Antibody Fv design against a DUF4286 domain-containing protein

The target is a DUF4286 domain-containing protein from Cytophagales, possibly just one domain of it.

Target sequence: MILYNVTVAIEKTVEEDWKVWMRDIHIPEVMATGAFVEHKFFRVMKEEEESSSYSIQYFAENHSKLQTYLGQHAPGLQQKAGDAFPGKFAAFRTLLQEVE

The site is mostly helical. It spans target residues from Asp17 to Thr33 and from Gln72 to Ala84, with Phe85 and Pro86 in a loop, and mixes charged and nonpolar side chains.

Starting Fv: VH: EVQLQESGPSLVKPSQTLSLTCSVTGDSLTSGTSSWIRKFPGNKLEYMGYILNKEGTFYHPSLKSRISITRDTSKNQYYLQLNSVTTEDTATYYCARDEGGYWGQGTSVTVSS VL: DIVLTQSPATLSVTPGDSVSLSCRASQSVAKFLHWYQQKSHESPRLLIKYADQLVSGIPSRFSGSGSGTDFTLSINSVETEDFGMYFCQQIRPSLSTFGGGTKLEIK

Computed backbone of the complex, before any changes:
């Protein structure tokens, strides 16, 4: 199992709108690509003045499915996020492999 | 330049299947969303649904039992199928991409006996 | 479904007037609302996305404002080519809905 973890720092002024967009639009579209079998959506428990941080975890069965997502779907989905929240967030991505 | 063009029959009998094609030039269907919208007599617009990829389709709940949106990336075309049509499906049908940034010219479809 | 109510249904104006068109949502759509123009015998044209972002190539006399449930499209100094239908569209749920439209016509 491979975990594609996206950490997002979102400005507090748009945080509630961004959470709704994530749940109703973005995460469903990421899942509909067929690359991932499960997702989790967590808020990072750290208080900051101007932003909140979230972890969105997408679980892929193998590298092939993840590479297809990254090559074919990720650029378009990331562009939509930038259009919806211009200048309001920063994202950091970490690839994790399940230890067996 | 991105261009979209709808094609298909202008007259369909009740209970038949309406099939429309959207031909896309100047852009690739491998990314982004490809949607169908219709405008009823009286200027009412209905968002019918869209396709992201083969497995990623999103349909209006009232149409879910009879709508299918598919694509062929090698032909750069995507398709609408609407089963079991009635006279209430009489409308102008549009294909659209880039979240409404690009629209076809529309095709008028009448459902009549 | 999220119902979008546009008002007025028809707005008659003289070129040079400034106007505001209203779109009200039955529940909050945040800023996830687009505005379109559709002239007779033409396809819809996207004017404003995400409530207030003017689309490239659209004249600066068009602007949008609002969030939540109340949205406004403003046209500063209406020109003769601006007459036609105007629609709002919300995209917050898994599928979007459109308002009933406002007809902008010459007085």
């Amino acid at each position: 199992m491979i975990l594609y973890n996206v950490t997002v720092a979102i400005e507090k002024t748009v945080e509630e709108d961004w959470k709704v967009w994530m749940r109703d639009i973005h995460i469903p579209e990421v899942m509909a690509t067929g690359a991932f079998v499960e997702h989790k959506f967590f808020r990072v428990m750290k208080e900051e003045e101007e932003s909140s941080s979230y972890s969105i975890q997408y679980f892929a069965e193998n590298h092939s499915k993840l590479q297809t997502y990254l090559g074919q779907h990720a650029p378009g989905l990331q562009q939509k996020a930038g259009d919806a929240f211009p200048g309001k967030f920063a994202a950091f991505r970490t690839l994790l492999q399940e230890v067996e | 330049e991105v261009q979209l063009q709808e094609s298909g029959p202008s007259l369909v009998k009740p209970s038949q299947t309406l099939s429309l094609t959207c031909s896309v030039t100047g852009d690739s269907l491998t990314s982004g969303t490809s949607s169908w919208i219709r405008k009823f007599p009286g200027n009412k617009l209905e968002y019918m649904g869209y396709i992201l990829n083969k497995e990623g389709t999103f349909y209006h709940p009232s149409l879910k039992s009879r709508i299918s949106i598919t694509r062929d990336t090698s032909k750069n075309q995507y398709y609408l199928q609407l089963n079991s049509v009635t006279t209430e499906d009489t409308a102008t049908y549009y294909c659209a991409r880039d979240e409404g940034g690009y629209w076809g010219q529309g095709t008028s479809v009448t459902v009549s006996s | 479904d999220i119902v979008l109510t546009q008002s007025p249904a028809t707005l008659s104006v003289t070129p040079g007037d400034s106007v505001s068109l209203s779109c009200r949502a039955s529940q909050s759509v945040a800023k996830f609302l687009h505005w379109y123009q559709q002239k007779s015998h033409e396809s819809p044209r996207l004017l404003i996305k995400y409530a207030d972002q003017l689309v490239s190539g659209i004249p600066s006399r068009f602007s949008g404002s609002g969030s939540g449930t109340d949205f406004t499209l403003s046209i500063n100094s209406v020109e003769t080519e601006d007459f036609g239908m105007y629609f709002c569209q919300q995209i917050r749920p898994s599928l979007s809905t459109f308002g009933g439209g406002t007809k902008l016509e010459i007085k």

The prefixes H: and L: mark the binder's heavy and light chains, and unprefixed residues belong to the target. Numbering is sequential along each chain. All structures and binding effects described here are computed rather than measured. Each candidate is made from the running best and compared with it, beginning with the starting Fv.

1. H:p.Asn53Phe and H:p.Phe58Gln are made together in CDR-H2. H:Asn53 packs against and hydrogen-bonds to both His73 and Thr33, the latter through its backbone, while H:Phe58 lies against Pro28, Glu29 and Ala32. The pair is predicted to weaken binding greatly, and no reliable bound structure emerges. Phenylalanine cannot replace the amide's hydrogen bonds and glutamine offers less nonpolar surface, so either could be responsible.

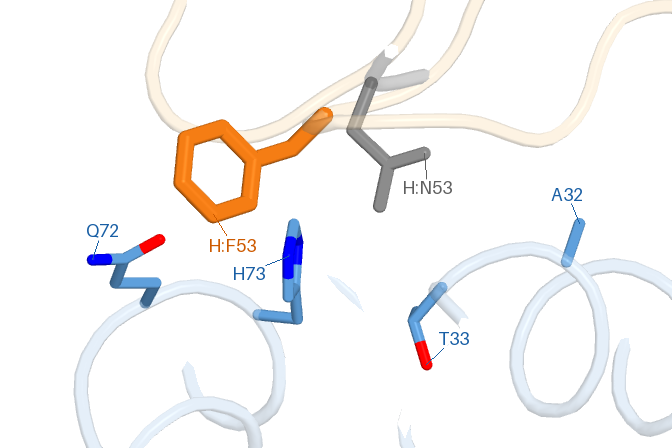
H:p.Asn53Phe is overlaid on the earlier pose near Ala32, Thr33, Gln72 and His73, with the old side chain gray, the new one orange and target residues blue. The close-ups each come from a single predicted structure, whose polar contacts are dashed; the text counts only contacts that most of the models share.

2. This candidate combines H:p.Tyr50Lys, L:p.Ala30Tyr and L:p.Arg92His. H:Tyr50 hydrogen-bonds to Glu29 and rests against it, L:Ala30 touches Asp17, and L:Arg92 contacts Val20 and forms a salt bridge with Asp24. Computed binding goes down sharply, and the pose is uncertain. A shorter, mostly neutral histidine would struggle to keep the salt bridge, though it is only one of three possible causes.

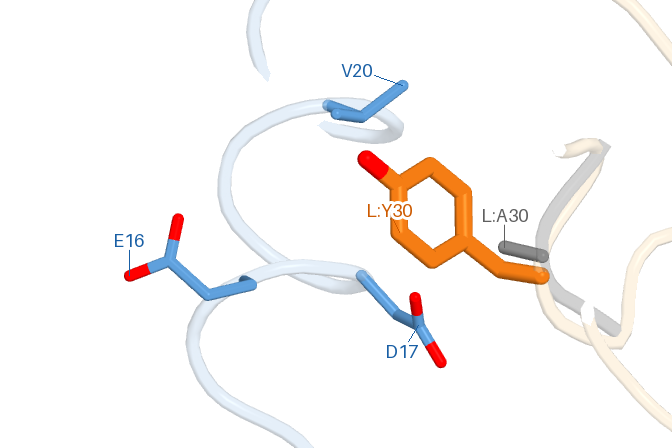
L:p.Ala30Tyr is overlaid on the earlier pose beside Glu16, Asp17 and Val20.

3. L:p.Arg92Lys alone changes the CDR-L3 residue that meets Val20 and Asp24. Predicted affinity falls steeply, with no dependable placement on the target. Since the positive charge is retained, the position probably needs arginine's reach or its flat guanidinium group, which can donate two hydrogen bonds to a carboxylate.

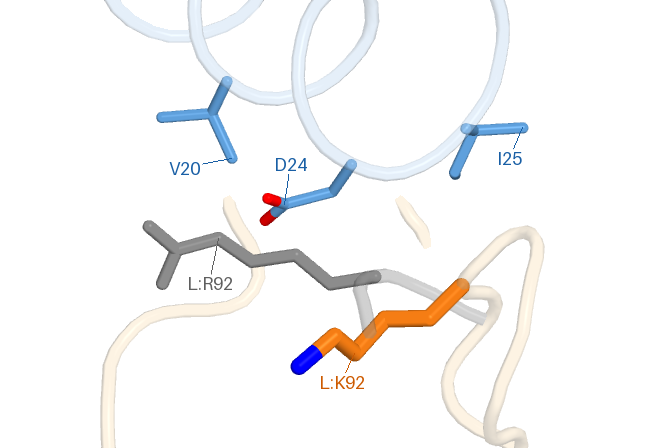
L:p.Arg92Lys is superimposed on the earlier pose with Val20, Asp24 and Ile25.

4. H:p.Leu52Glu replaces a leucine that leans on Glu29, and L:p.Arg92Glu replaces the partner of Asp24. The candidate is expected to be a much weaker binder, and its contacts cannot be assigned. Each substitution would put a carboxylate near an acidic target residue, making repulsion a plausible cause.

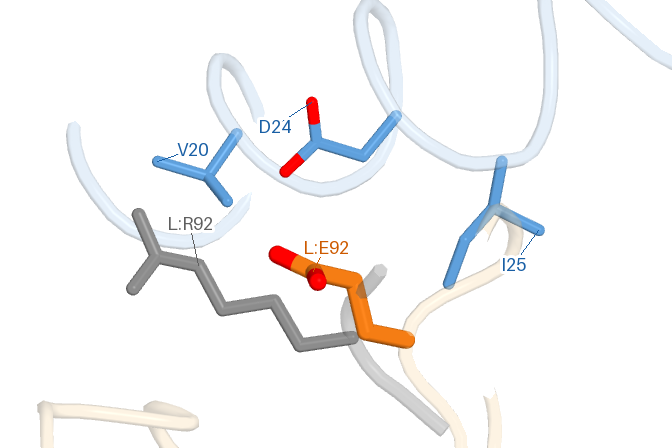
L:p.Arg92Glu is set on the earlier pose near Val20, Asp24 and Ile25.

5. H:p.Tyr50Gln removes the CDR-H2 tyrosine that both packs against Glu29 and hydrogen-bonds to it. Predicted affinity is far lower, and the modelled complex is unreliable. Glutamine can donate a hydrogen bond too, so the ring's surface and its precise placement of the hydroxyl are likely to matter.

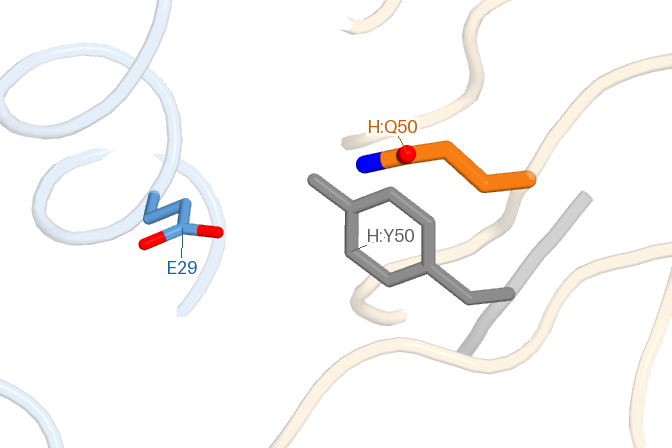
H:p.Tyr50Gln is shown beside Glu29.

6. The substitutions are H:p.Leu52Ala, H:p.Phe58Ile and L:p.Phe32Ser. H:Leu52 touches Glu29, H:Phe58 covers Pro28, Glu29 and Ala32, and L:Phe32 meets Trp21 and Phe85. Computed binding goes down, without a trustworthy pose. All three side chains shrink, which suggests lost packing, but their shares cannot be separated.

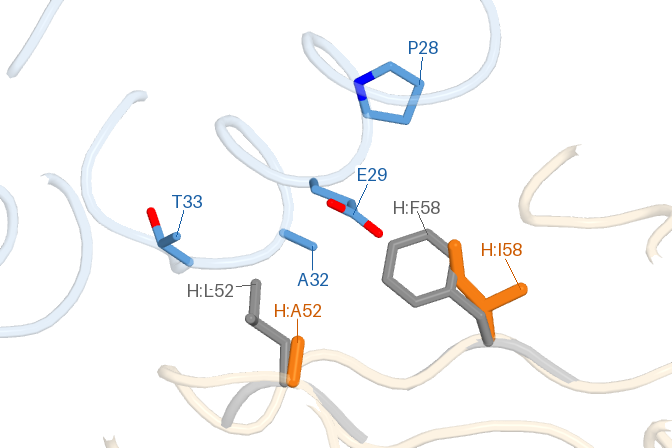
H:p.Phe58Ile and H:p.Leu52Ala are overlaid on the earlier pose near Pro28, Glu29, Ala32 and Thr33.

7. L:p.Phe32Tyr adds a hydroxyl to the CDR-L1 ring that sits against Trp21 and Phe85. This is predicted to weaken binding severely, and the Fv has no well-defined position. The patch may favor a wholly nonpolar ring, since burying a hydroxyl without a hydrogen-bond partner is costly.

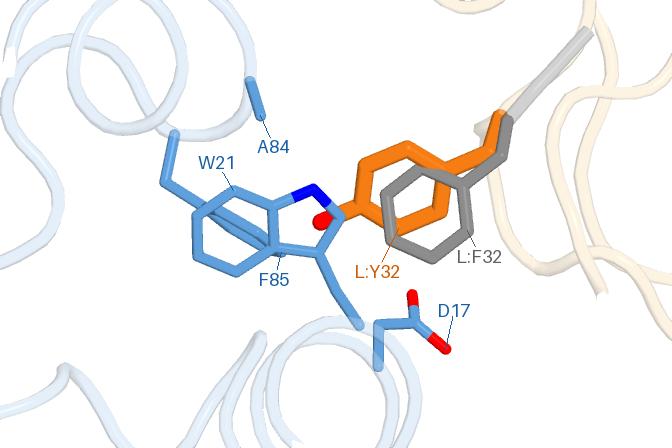
L:p.Phe32Tyr is set on the earlier pose among Asp17, Trp21, Ala84 and Phe85.

8. L:p.Ile91Phe enlarges a CDR-L3 residue that only grazes Ile25. Predicted affinity falls, and the new contacts are uncertain. The slight original contact does not explain this, although a ring might crowd neighboring binder residues.

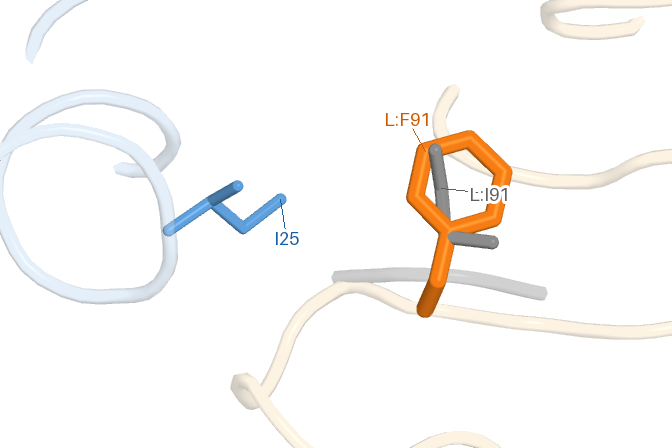
L:p.Ile91Phe is shown next to Ile25.

9. L:p.Phe32Trp and L:p.Tyr50Trp enlarge two rings, the first facing Trp21 and Phe85, the second Asp83 and Ala84. The candidate is expected to be a weaker binder, with a doubtful pose. Either indole may fit poorly. The predicted loss is milder than for L:p.Phe32Tyr alone, however, so bulk is unlikely to be the whole explanation at that position.

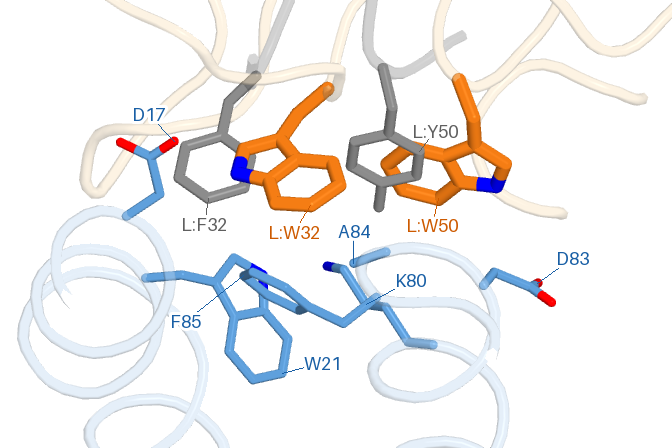
L:p.Phe32Trp and L:p.Tyr50Trp appear with Asp17, Trp21, Lys80, Asp83, Ala84 and Phe85.

10. L:p.Tyr50Phe removes the hydroxyl from the ring over Asp83 and Ala84, while L:p.Arg92Met alters the residue contacting Val20 and Asp24. Computed binding goes down heavily, and no credible complex results. Methionine cannot form a salt bridge, which fits the earlier arginine replacements, but the tyrosine change may also contribute.

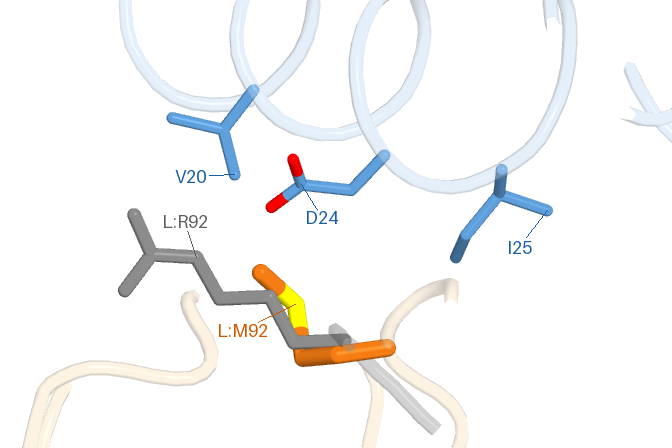
L:p.Arg92Met is overlaid on the earlier pose beside Val20, Asp24 and Ile25.

11. H:p.Tyr50Arg replaces the tyrosine bonded to Glu29, and L:p.Lys49Arg replaces a framework lysine that forms a salt bridge with Asp83. Predicted affinity is much lower, and the binding geometry is unresolved. Both arginines would face acidic partners, so matching charge seems insufficient. Loss of the tyrosine ring is a possible cause, as in candidate 5.

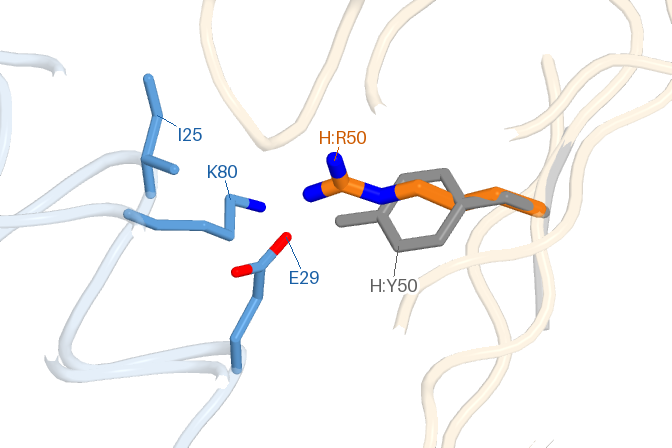
H:p.Tyr50Arg is superimposed on the earlier pose with Ile25, Glu29 and Lys80.

12. This candidate carries H:p.Glu99Asp, L:p.Tyr50Val and L:p.Gln53Trp. H:Glu99 lies along Lys80 in a salt bridge, L:Tyr50 rests on Asp83 and Ala84, and L:Gln53 hydrogen-bonds to the Asp83 backbone. Predicted affinity falls a long way, leaving the contacts in doubt. A shorter acid, a missing ring or a lost amide could each loosen this side of the interface.

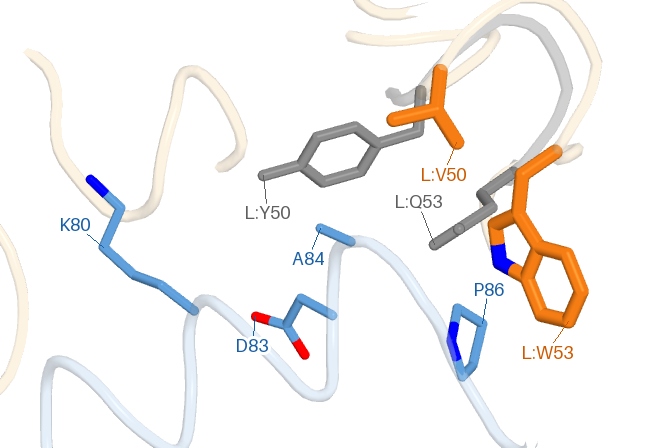
L:p.Gln53Trp and L:p.Tyr50Val are shown with Lys80, Asp83, Ala84 and Pro86.

13. H:p.Ser31Val changes a CDR-H1 serine that just brushes Gln72. It is predicted to weaken binding substantially, and the pose cannot be trusted. So faint a contact does not account for the effect; the loop itself may prefer serine.

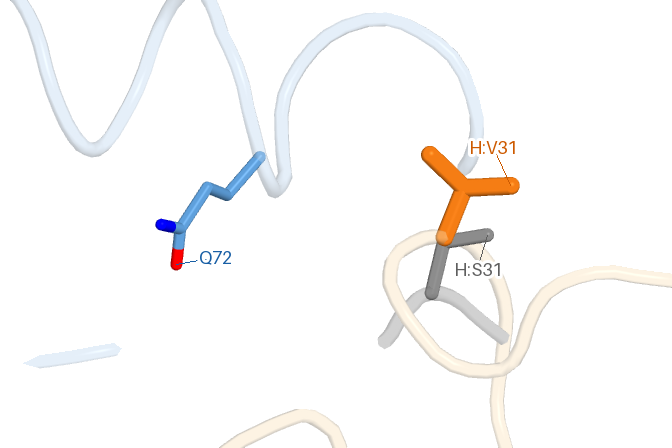
H:p.Ser31Val is shown beside Gln72.

14. H:p.Ser31Asp, H:p.Phe58Val and L:p.Ser94Tyr come together. The serines make only marginal contact, with Gln72 and Asp24 respectively, while H:Phe58 spans Pro28, Glu29 and Ala32. The result is expected to be a far weaker binder, with no settled orientation. Every candidate lacking H:Phe58 has a predicted loss, consistent with useful ring packing, but none tests it alone.

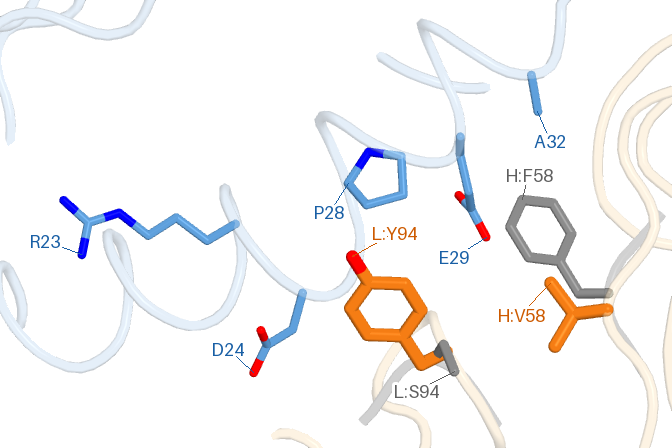
H:p.Phe58Val and L:p.Ser94Tyr are overlaid on the earlier pose near Arg23, Asp24, Pro28, Glu29 and Ala32.

15. L:p.Tyr50Phe, at the contact with Asp83 and Ala84, is now paired with L:p.Pro93His, where the proline lightly touches Asp24 and Ile25. Computed binding goes down markedly, and the arrangement is again uncertain. Proline may hold CDR-L3 in shape for the neighboring L:Arg92, though the missing hydroxyl cannot be ruled out.

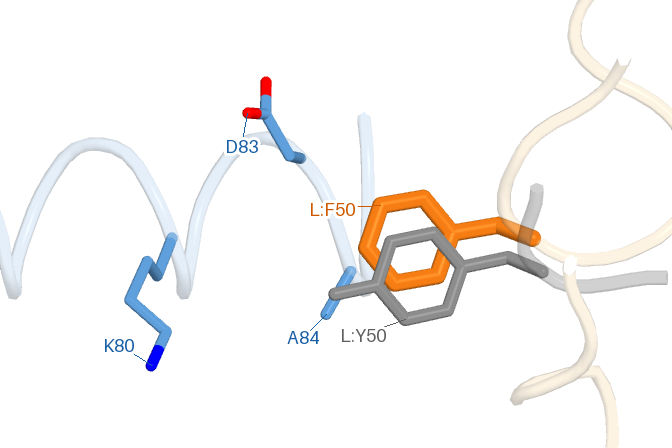
L:p.Tyr50Phe is shown with Lys80, Asp83 and Ala84.

16. The substitutions are H:p.Thr33Asp, H:p.Lys54Gly and H:p.Asp98Tyr. H:Thr33 grazes Glu29 and Lys80, and the other two residues have no stable target contact. Predicted affinity rises, and all three substitutions pass into the running best. H:Asp33 forms a salt bridge with Lys80, H:Gly54 brushes Thr33 and His73, and H:Tyr98 makes no lasting contact. H:Asn53 gives up its hydrogen bonds to Thr33 and His73, and its packing on Thr33, for a bond to the Gln72 backbone. L:Phe32 now also reaches Val20. The new charge pair or a glycine-assisted loop adjustment may help, but no substitution can be credited individually.

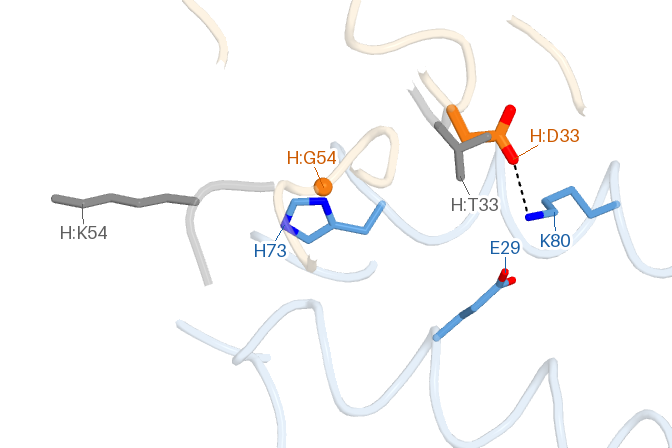
H:p.Thr33Asp and H:p.Lys54Gly appear with Glu29, His73 and Lys80.

17. L:p.Lys31Ile replaces a CDR-L1 lysine that makes only slight contact with Asp17. It is predicted to strengthen binding and joins the running best. L:Ile31 packs against Asp17. Elsewhere, H:Glu55 settles against His73 and bonds to it through its own backbone, while L:Gln53 loses its bond to the Asp83 backbone. The lysine had no salt bridge to lose, and a less flexible nonpolar side chain probably offers better packing, even beside an acid.

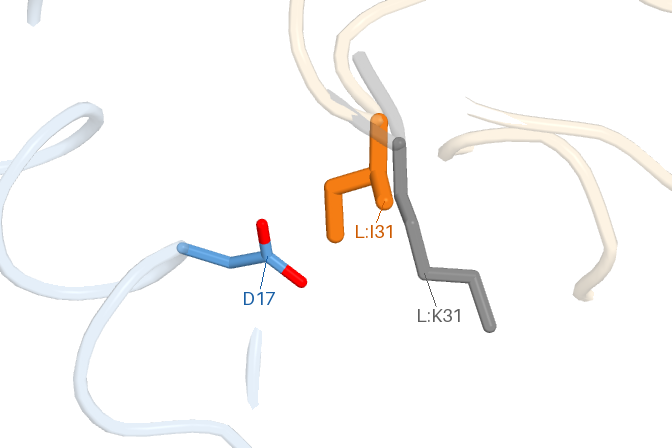
L:p.Lys31Ile is shown next to Asp17.

18. H:p.Glu55Gly and H:p.Gly56Ala alter adjacent CDR-H2 residues. H:Glu55 has its packing and backbone hydrogen bond with His73, and H:Gly56 only skims Ala32. Computed binding goes up, and both substitutions are carried forward. H:Gly55 has no persistent contact, but H:Ala56 packs against Ala32 and H:Leu52 reaches Lys80. H:Asp33 loses its salt bridge with Lys80, and H:Glu99 keeps its own but no longer packs there. Glycine may ease the turn while the added methyl fills a small gap, though the two effects are not separated.

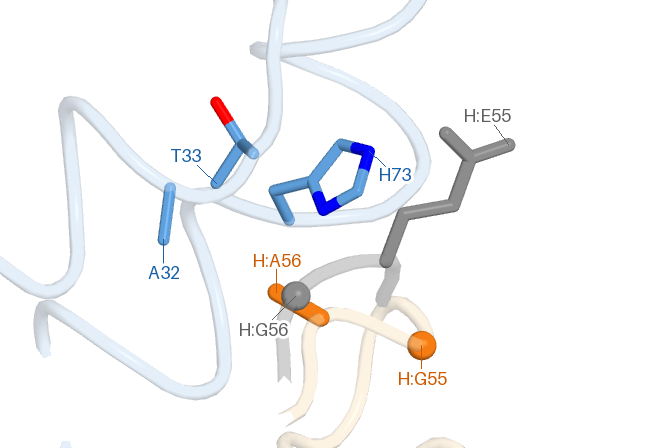
H:p.Glu55Gly and H:p.Gly56Ala are shown with Ala32, Thr33 and His73.

Candidate 18 is the best overall. It carries H:p.Thr33Asp, H:p.Lys54Gly, H:p.Glu55Gly, H:p.Gly56Ala, H:p.Asp98Tyr and L:p.Lys31Ile. Its predicted affinity is far higher than that of the starting Fv, and its interface is modelled with confidence.

Final Fv: VH: EVQLQESGPSLVKPSQTLSLTCSVTGDSLTSGDSSWIRKFPGNKLEYMGYILNGGATFYHPSLKSRISITRDTSKNQYYLQLNSVTTEDTATYYCARYEGGYWGQGTSVTVSS VL: DIVLTQSPATLSVTPGDSVSLSCRASQSVAIFLHWYQQKSHESPRLLIKYADQLVSGIPSRFSGSGSGTDFTLSINSVETEDFGMYFCQQIRPSLSTFGGGTKLEIK

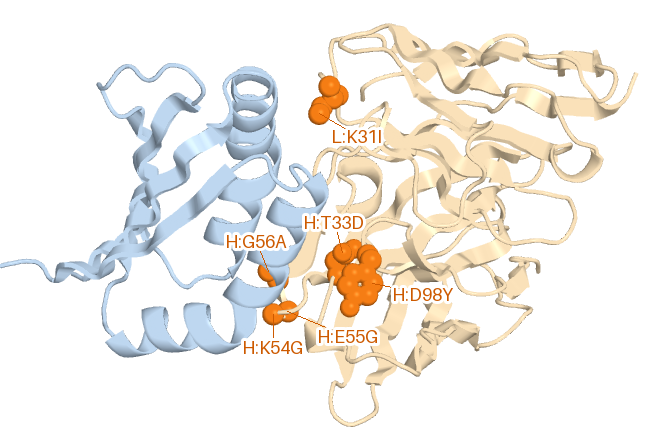
The whole final complex has the target in pale blue, the binder in pale orange and side chains that differ from the start as orange spheres.

For this target, the predictions favor three anchors, each supported by a single substitution: tyrosine at H:50 for Glu29, arginine at L:92 for Asp24, and phenylalanine at L:32 for the nonpolar patch of Val20, Trp21, Ile25 and Phe85. They also favor isoleucine at L:31 against Asp17 and, as a group, a CDR-H2 turn with glycines at H:54 and H:55 and a small alanine at H:56 against Ala32.

Other preferences are less certain because they are tested only in combination. H:Phe58 supplies a ring over Pro28, Glu29 and Ala32, and H:Leu52 supplies nonpolar packing on Glu29 and Lys80. H:Glu99 provides a long acid for Lys80. The amide of H:Asn53 bonds to the backbone of Gln72 and His73, and that of L:Gln53 to the backbone of Ala84, while L:Tyr50 rests on Ala84 and L:Pro93 on Ile25 and Glu29.

The predictions argue against replacing the anchors, even with close relatives, against adding acids opposite Asp24 and Glu29, and against assuming that lightly touching residues such as H:Ser31 and L:Ile91 can be enlarged freely. They favor keeping the central rings and the Asp24 salt bridge while refining the packing at the edges of the site.